Side chains of a minibinder against molybdopterin synthase

The target is the molybdopterin synthase catalytic subunit from Pseudomonadota.

Target sequence: MTVTVRIQAEPFDTAGETAVLTGGRADIGAVVAFTGLCRDEGGRLAALELEHYPGMAEAEIGRIAGVAQTRWPILGLTIIHRFGRIGPGEEIVLVLAASAHRQAAFEAASFLMDYLKTHAPFWKREHLKDGTIGAWVEAKEIDDRALERWR

Starting binder sequence: GLREKFEFLRSLPFEEFKKYIKESENLSDEEKELLISQLDRLHEEYGENVMARIFAIAVILVKQGYSLEEVVKVANTYWIPLLFKQHGIKVN

Here is the predicted structure of the unmutated complex.
């Protein structure tokens, strides 16, 4: 069982992370990858800025990764979340879930993303191309119904 | 009231906020050192870490006699109690 949780400013390499997760083993039959990207509706965004409190984000994401491990027969998990200044079209978050068969991988990845969307331990603000800087807001979607299906 | 105190402390320039902490009569020297070190460590050229500021405000207000529950409601954040636990901040 391999679990990686990283909070980093640098872009990540999805293909490389997948190779690390599956390398040297033959018991994995499915890998599900979800990547969240920085959208720019209307072409006005210069950057999205994400802020976290070091230590807390790792602990909280690690906790929910642990919950996923108890619910599904997962053979490996990788969760990478960026912080700092992220440009339009850049990847923000990666969730890799590996299991023997596809259903557990799909469900675990979906569960983790639903949880992150509602309980993201990040604050965000937008930097617009005209120089405007938005206010800091929590980087979560407030929709408790997304979590209801996992109760 | 509590909300006005919260907003006042939220609005202070970074160096003035640190001065407020250093001059507090309700914080121990250890608490002052913790809060200042976290603020300095997480400070960026264009501003400071918002979560570090809110955490420091919460500690200040709790040590002034407000309940943690009241402060969490005003700050509208779920992670303040987690940071109190992480740093061993005692609530009375």
């Amino acid at each position: 069982m391999t679990v990686t949780v990283r909070i980093q400013a640098e872009p990540f390499d999805t293909a490389g992370e997948t190779a690390v997760l599956t390398g040297g083993r033959a018991d994995i039959g499915a890998v599900v990858a979800f990547t969240g990207l920085c959208r720019d509706e209307g072409g006005r965004l210069a950057a999205l800025e994400l802020e976290h409190y070091p230590g807390m984000a790792e602990a909280e994401i690690g906790r929910i990764a642990g919950v996923a491990q108890t619910r599904w027969p997962i053979l490996g998990l990788t969760i990478i979340h960026r912080f700092g200044r992220i440009g339009p079209g850049e990847e923000i978050v990666l969730v890799l879930a590996a299991s023997a068969h596809r259903q557990a991988a799909f469900e675990a990845a979906s569960f983790l993303m639903d949880y992150l969307k509602t309980h993201a331990p990040f604050w965000k603000r937008e930097h617009l191309k005209d120089g405007t800087i938005g206010a800091w807001v929590e980087a979560k979607e407030i929709d408790d119904r997304a979590l209801e299906r996992w109760r | 009231g509590l909300r006005e105190k919260f907003e006042f402390l939220r609005s202070l320039p970074f160096e003035e906020f640190k001065k407020y902490i250093k001059e507090s009569e309700n914080l121990s020297d250890e608490e002052k050192e913790l809060l200042i070190s976290q603020l300095d460590r997480l400070h960026e050229e264009y501003g400071e870490n918002v979560m570090a500021r809110i955490f420091a405000i919460a500690v200040i207000l709790v040590k002034q006699g407000y309940s943690l529950e009241e402060v969490v409601k005003v700050a509208n954040t779920y992670w303040i109690p987690l940071l109190f636990k992480q740093h061993g901040i005692k609530v009375n």

All structures and binding effects here are model predictions, and experiments might show something different.

What does F55I, in helix 4 of the binder, do to the starting design?

Prediction: It makes a far poorer predicted binder, and the start remains the incumbent. Phe55 only grazes the target's Tyr53, yet with isoleucine the binder cannot be placed reliably. So slight a contact does not explain the loss; perhaps the ring supports the binder's own fold.

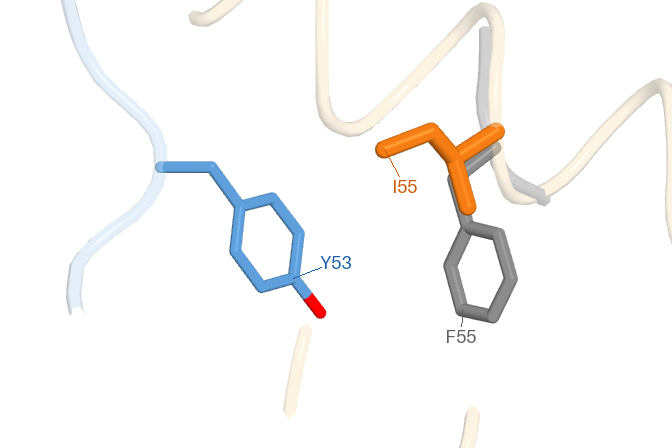
F55I is laid onto the earlier pose near target Tyr53, with the old side chain gray, the new one orange and target residues blue. Each close-up shows one of several predicted models, with close polar atoms joined by dashes; some don't hold up in repeat predictions, and the text doesn't count them.

How does Q86F, in helix 6, fare?

Prediction: It is predicted to improve binding, and this design becomes the incumbent. Glutamine merely brushes the target from Tyr53 to Met56, whereas phenylalanine packs against Tyr53, Gly55, Met56 and Ala59. A large nonpolar ring probably suits this mostly nonpolar patch, even though binder Trp79 loses contact with target Met56.

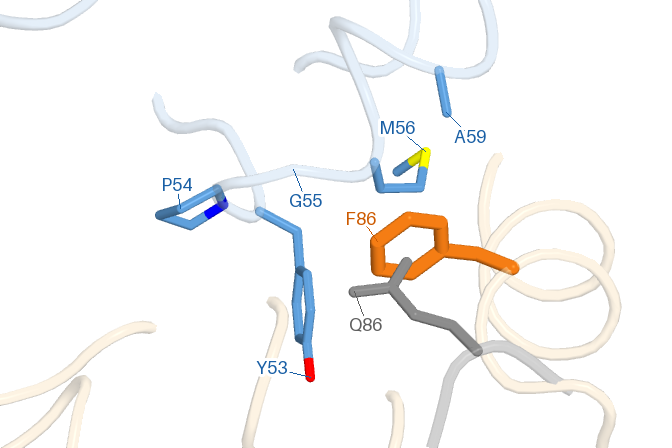
Q86F is shown with target Tyr53, Pro54, Gly55, Met56 and Ala59.

What follows from E48N+K85W, in a loop and helix 6 respectively?

Prediction: Modelled binding stays about the same, and neither substitution is kept. Residue 48 skims the target's Glu51 in either form. Trp85 removes a positive charge near target Arg63 and rests on Ala59, which looks helpful, but the pair brings no net gain.

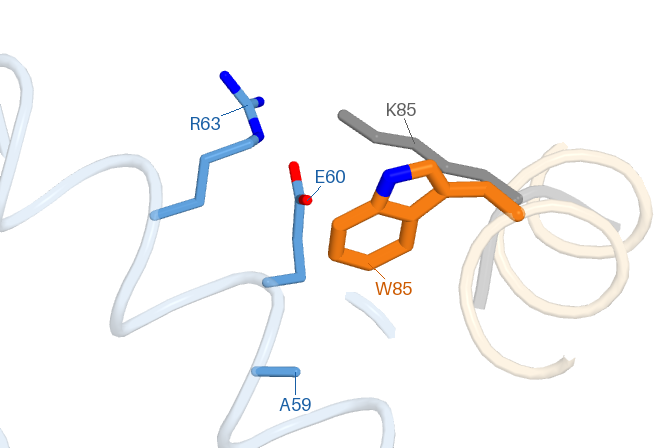
K85W is shown with target Ala59, Glu60 and Arg63.

What about V50Y+F86S, in helices 4 and 6?

Prediction: The pair is predicted to impair binding severely and is dropped. In the incumbent, Val50 lies against the target's Trp123 and Trp136, while Phe86 covers the patch around Met56. The variant has no dependable bound structure. Trading that ring for a small polar serine is a plausible cause, though Tyr50 may contribute.

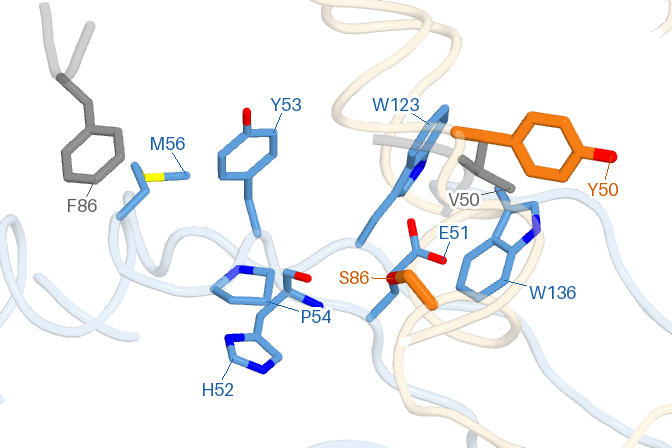
V50Y+F86S is laid onto the earlier pose, with target residues including Tyr53, Met56, Trp123 and Trp136.

How does the binder respond to H87F, in helix 6?

Prediction: Its computed binding is essentially unchanged, so His87 stays. Histidine both packs against the target's Tyr53 and hydrogen-bonds to it; phenylalanine keeps only the packing. Binder Met51 and Phe86 also lose packing with target Glu51 and Tyr53, respectively. The hydrogen bond seems dispensable when a ring remains.

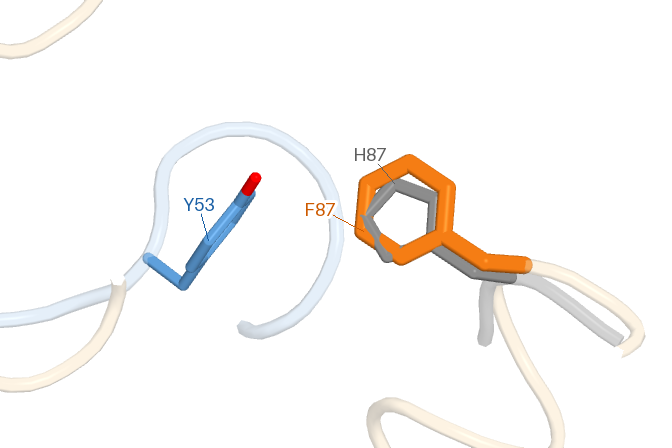
H87F is shown beside target Tyr53.

What does V50F do in helix 4?

Prediction: It gives about as good a predicted binder as the incumbent and is not adopted. Phenylalanine retains the backbone hydrogen bond to target Glu51 and the contact with Trp136, but leaves Trp123. Since a ring is tolerated here, F86S looks the likelier cause of the loss with V50Y+F86S.

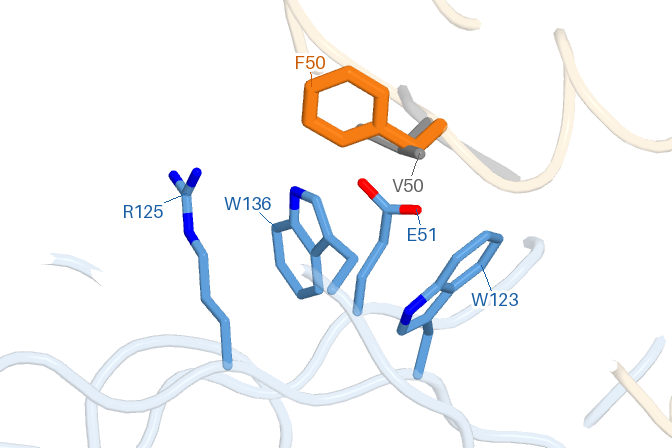
V50F is shown with target Glu51, Trp123, Arg125 and Trp136.

What comes of Y78N, in the loop before helix 6?

Prediction: Expected binding holds about level, and the incumbent stands. Tyr78 lies against the target's His119 and Ala120 and hydrogen-bonds to the Ala120 backbone. Asn78 gives these up and bonds through its own backbone to target Glu138, apparently an even trade.

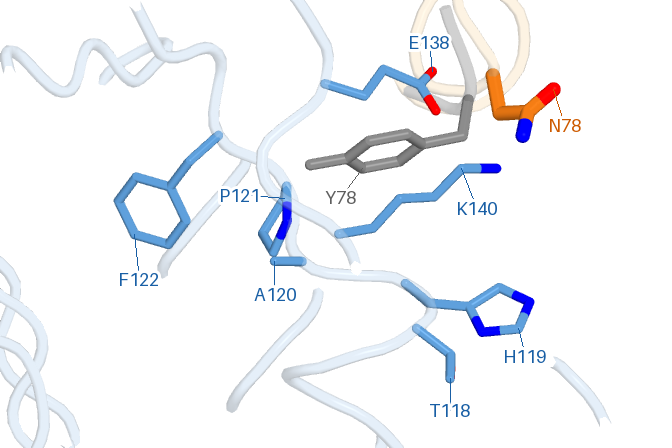
Y78N is shown with target residues including His119, Ala120 and Glu138.

How does V50E+Y78S, at those same helix and loop positions, compare?

Prediction: This is a better predicted binder, and both substitutions are carried forward. Glu50 keeps valine's backbone bond to target Glu51 and its packing against Trp123 and Trp136. Ser78 exchanges tyrosine's contacts for hydrogen bonds to target Glu138 from both backbone and side chain. The hydroxyl's bond, which Asn78 does not match, may explain the gain, but neither substitution is tested alone.

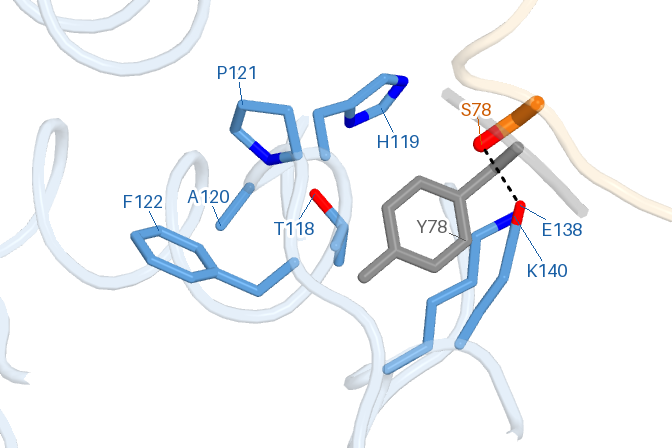
Y78S is shown with target residues including His119, Ala120, Glu138 and Lys140.

What happens with W79R, in helix 6?

Prediction: It is predicted to impair binding greatly, so Trp79 remains. Tryptophan rests against the target's Trp123 and Glu138; arginine keeps the former contact and bonds to the Ala120 backbone. Binder Tyr46, Glu50 and Met51 lose packing with target Phe83, Trp123 and Glu51, respectively. A flexible, charged chain seems to seat the interface less well than a broad ring.

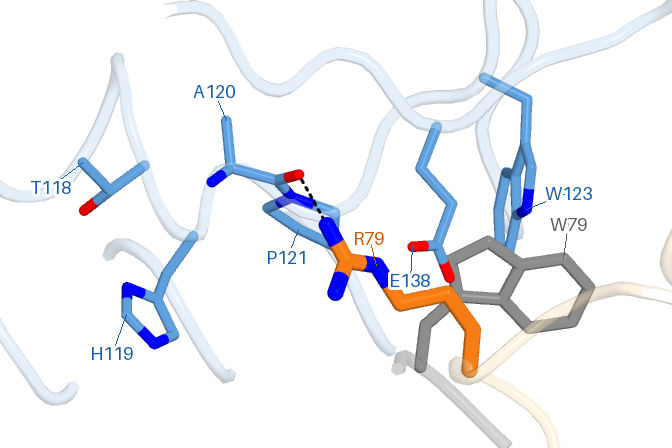
W79R is shown with target residues including Ala120, Trp123 and Glu138.

Where does F8Y+L83K, in helices 1 and 6, leave the design?

Prediction: It becomes a much poorer predicted binder and is set aside. Phe8 has no lasting contact with the target, whereas Leu83 nestles against target Tyr53 and Met56. No trustworthy complex emerges for the variant. Burying lysine's charge is the likely cost, although Tyr8 could disturb the fold.

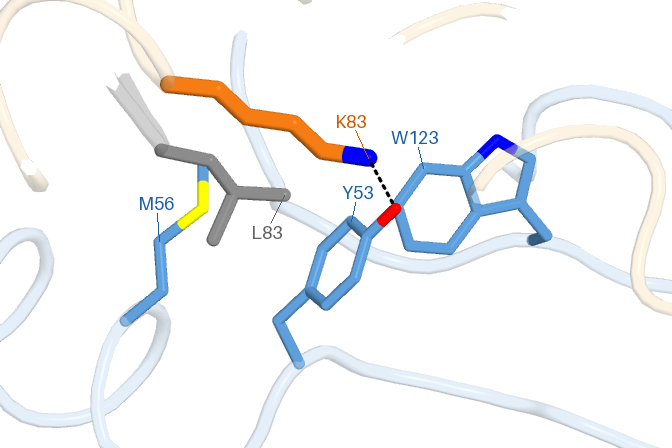
L83K is shown with target Tyr53, Met56 and Trp123.

What is the effect of W79Y+F86L, both in helix 6?

Prediction: Together they are predicted to impair binding, and neither is retained. Tyr79 keeps tryptophan's partners, adds target Met56, Pro121 and Phe122, and bonds to the backbone of Ala120 and Phe122. Binder Met51 also gains packing on balance, but Leu86 no longer reaches target Ala59. The smaller residue at 86 may outweigh these gains, though the two effects cannot be separated.

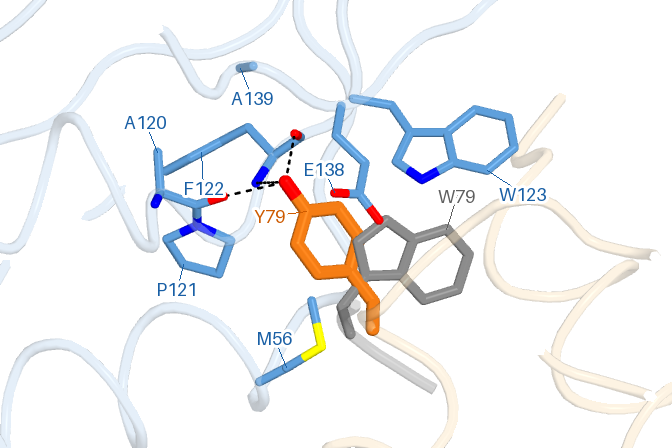
W79Y is shown with target residues including Met56, Pro121, Phe122 and Trp123.

How does F55V, in helix 4, turn out?

Prediction: The result is a poorer predicted binder, and Phe55 stays. Valine loses the ring's faint contact with target Tyr53, and binder Ala52 also parts from that tyrosine while Met51 gains contact with it. As with isoleucine, a smaller, beta-branched side chain may support this helix less well.

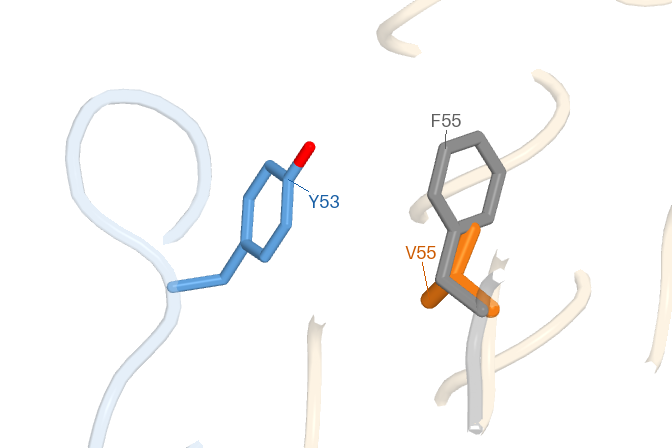
F55V is shown near target Tyr53.

What should we expect from M51N+L82N, in helices 4 and 6?

Prediction: This design is predicted to impair binding sharply and is discarded. Met51 touches the target's Glu51, His52 and Trp123, and Leu82 touches its Met56 and Glu60. With both asparagines, the binder's placement becomes uncertain. Short polar amides probably cannot replace this packing, though either substitution might dominate.

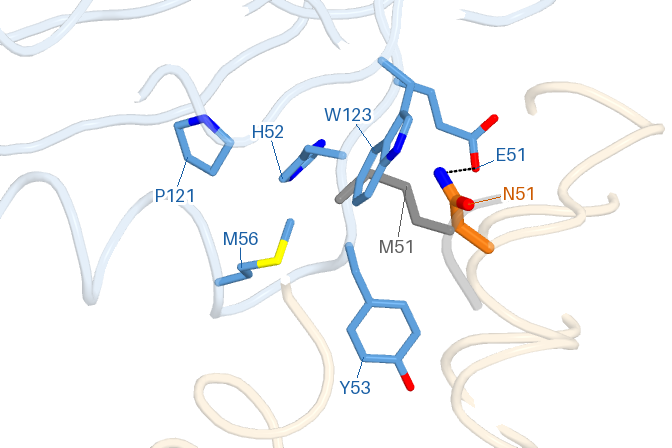
M51N is shown with target residues including Glu51, His52 and Trp123.

And N49Y, in the loop before helix 4?

Prediction: It yields a poorer predicted binder, so Asn49 is kept. Tyrosine preserves the contact with target Glu51 and the bond to the His52 backbone, and adds packing against His52. However, binder Tyr46, Ala52 and Phe86 lose hold of target Pro54, Tyr53 and Ala59, respectively. The extra bulk may shift the surrounding interface.

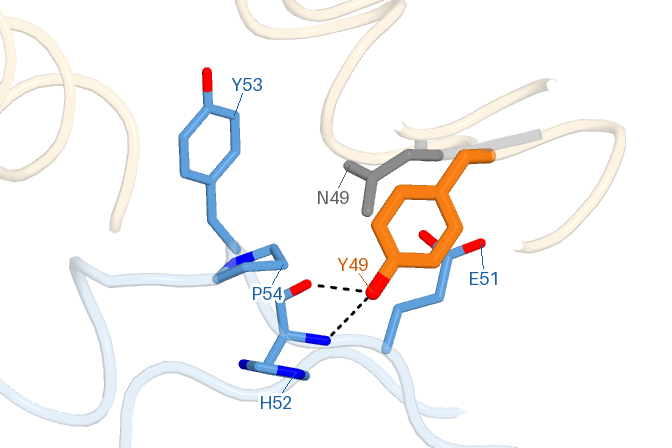
N49Y is shown with target Glu51, His52, Tyr53 and Pro54.

What does Q38E, in helix 3, bring?

Prediction: It is predicted to improve binding and joins the incumbent. Both side chains hydrogen-bond to target Tyr53, but a carboxylate may accept that bond more strongly. Binder Arg41 gains a bond to the target's Pro54 backbone, and binder Met51 now meets Tyr53. Against this, binder Leu82 and Phe86 lose contact with target Met56 and Tyr53, respectively.

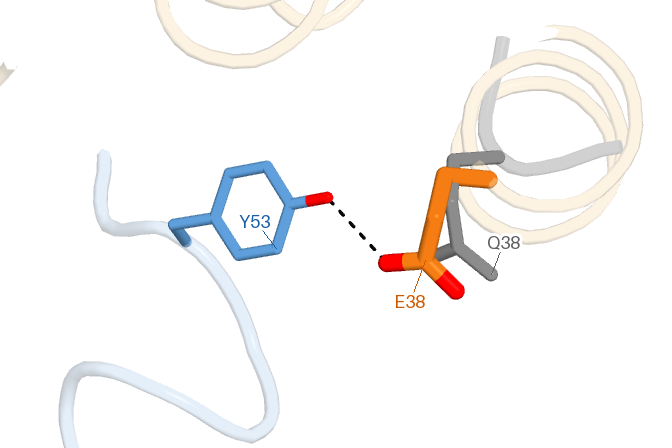
Q38E is shown beside target Tyr53.

How does Y46W+L83R, in helices 3 and 6, fare?

Prediction: It is a far poorer predicted binder, and the incumbent holds. Tyr46 sits against target Pro54 and Phe83, and binder Leu83 against Tyr53 and Met56; the variant settles into no convincing arrangement. The parallel with L83K suggests that positive charge is unwelcome at binder position 83, although both designs carry a second substitution.

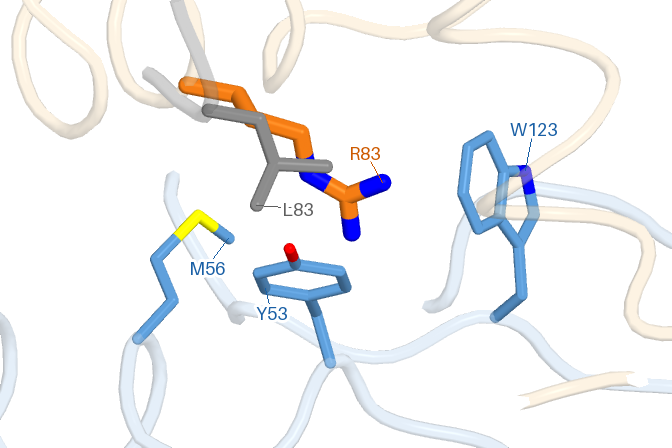
L83R is shown with target Tyr53, Met56 and Trp123.

What about F86V, in helix 6?

Prediction: It is predicted to impair binding heavily, and Phe86 is retained. The ring covers the target's Gly55, Met56 and Ala59, whereas valine makes no persistent contact, presumably because it is too short. Binder Leu82 regains target Met56, which evidently does not compensate.

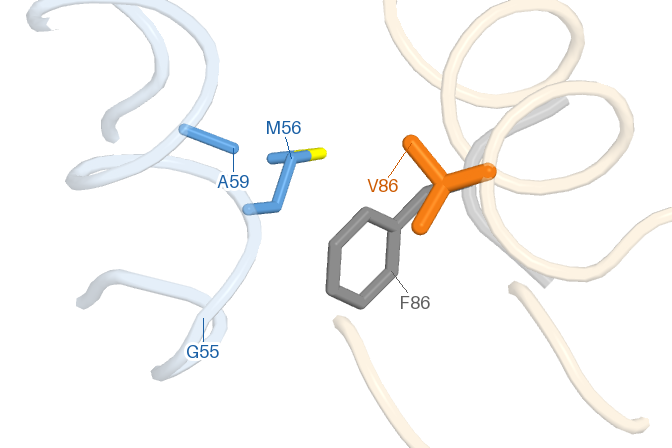
F86V is shown with target Gly55, Met56 and Ala59.

What results from L42I+E50R, in helices 3 and 4?

Prediction: The pair makes a better predicted binder and becomes the incumbent. Ile42 packs against target Tyr53 and Pro54 as leucine does. Arg50 keeps target Trp136, gives up Trp123 and the backbone bond to Glu51, and instead lies against Glu51 and forms a salt bridge with it. Binder Tyr46, Phe55 and Thr77 gain contacts while Asn49 and Met51 shed some. Charge pairing is a plausible reason for the gain, but Ile42 may share the credit.

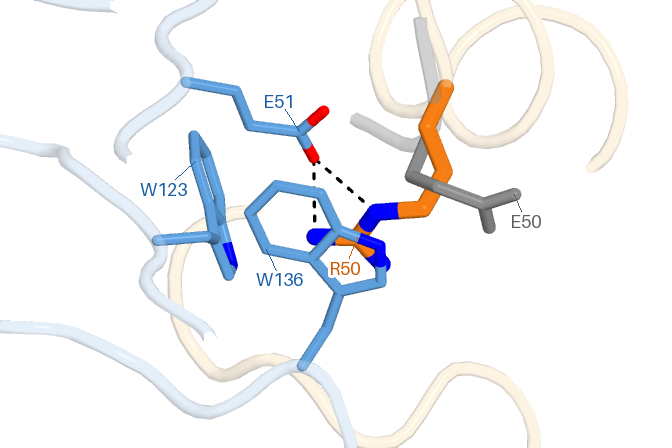
E50R is shown with target Glu51, Trp123 and Trp136.

This incumbent is the best design overall and a far better predicted binder than the start, from which it differs by Q38E+L42I+V50R+Y78S+Q86F.

Final binder sequence: GLREKFEFLRSLPFEEFKKYIKESENLSDEEKELLISELDRIHEEYGENRMARIFAIAVILVKQGYSLEEVVKVANTSWIPLLFKFHGIKVN

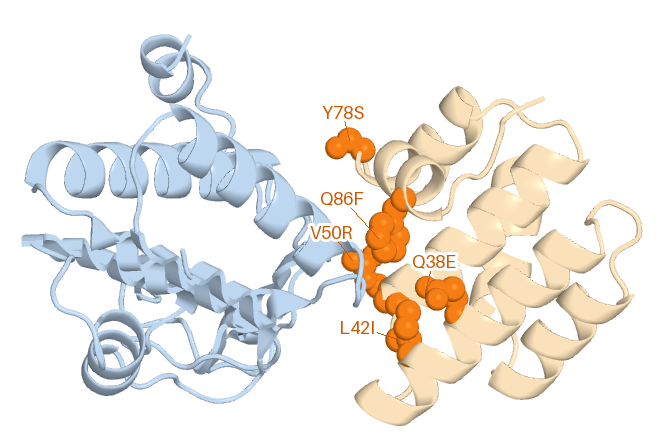
The whole final complex is shown with the target pale blue, the binder pale orange and side chains that differ from the start as orange spheres.

What, then, does this target want? The predictions favor nonpolar cover over its surface from Tyr53 to Ala59, supplied by binder Ile42, Tyr46, Leu82, Leu83 and Phe86. The evidence is clearest at 86, where phenylalanine beats both glutamine and valine in single substitutions. They also favor Trp79 and probably Met51 against the target's Trp123, and phenylalanine at binder position 55 despite its modest contact.

Around that core, the predictions favor matched polar partners: binder Glu38 for target Tyr53, and compact Asn49 for the target's His52 backbone. With less certainty, since each arrives in a pair, they favor Ser78 for target Glu138 and Lys140, and Arg50 for target Glu51. Binder positions 50, 78 and 87 tolerate some variety.

The predictions argue against arginine at binder position 79, smaller branched residues at 55 or 86, and a bulky ring at 49. Paired substitutions also caution against positive charge at 83 and short polar residues at 51 and 82. An added contact alone is no assurance of better predicted binding, so each substitution is best judged by what happens across the whole interface.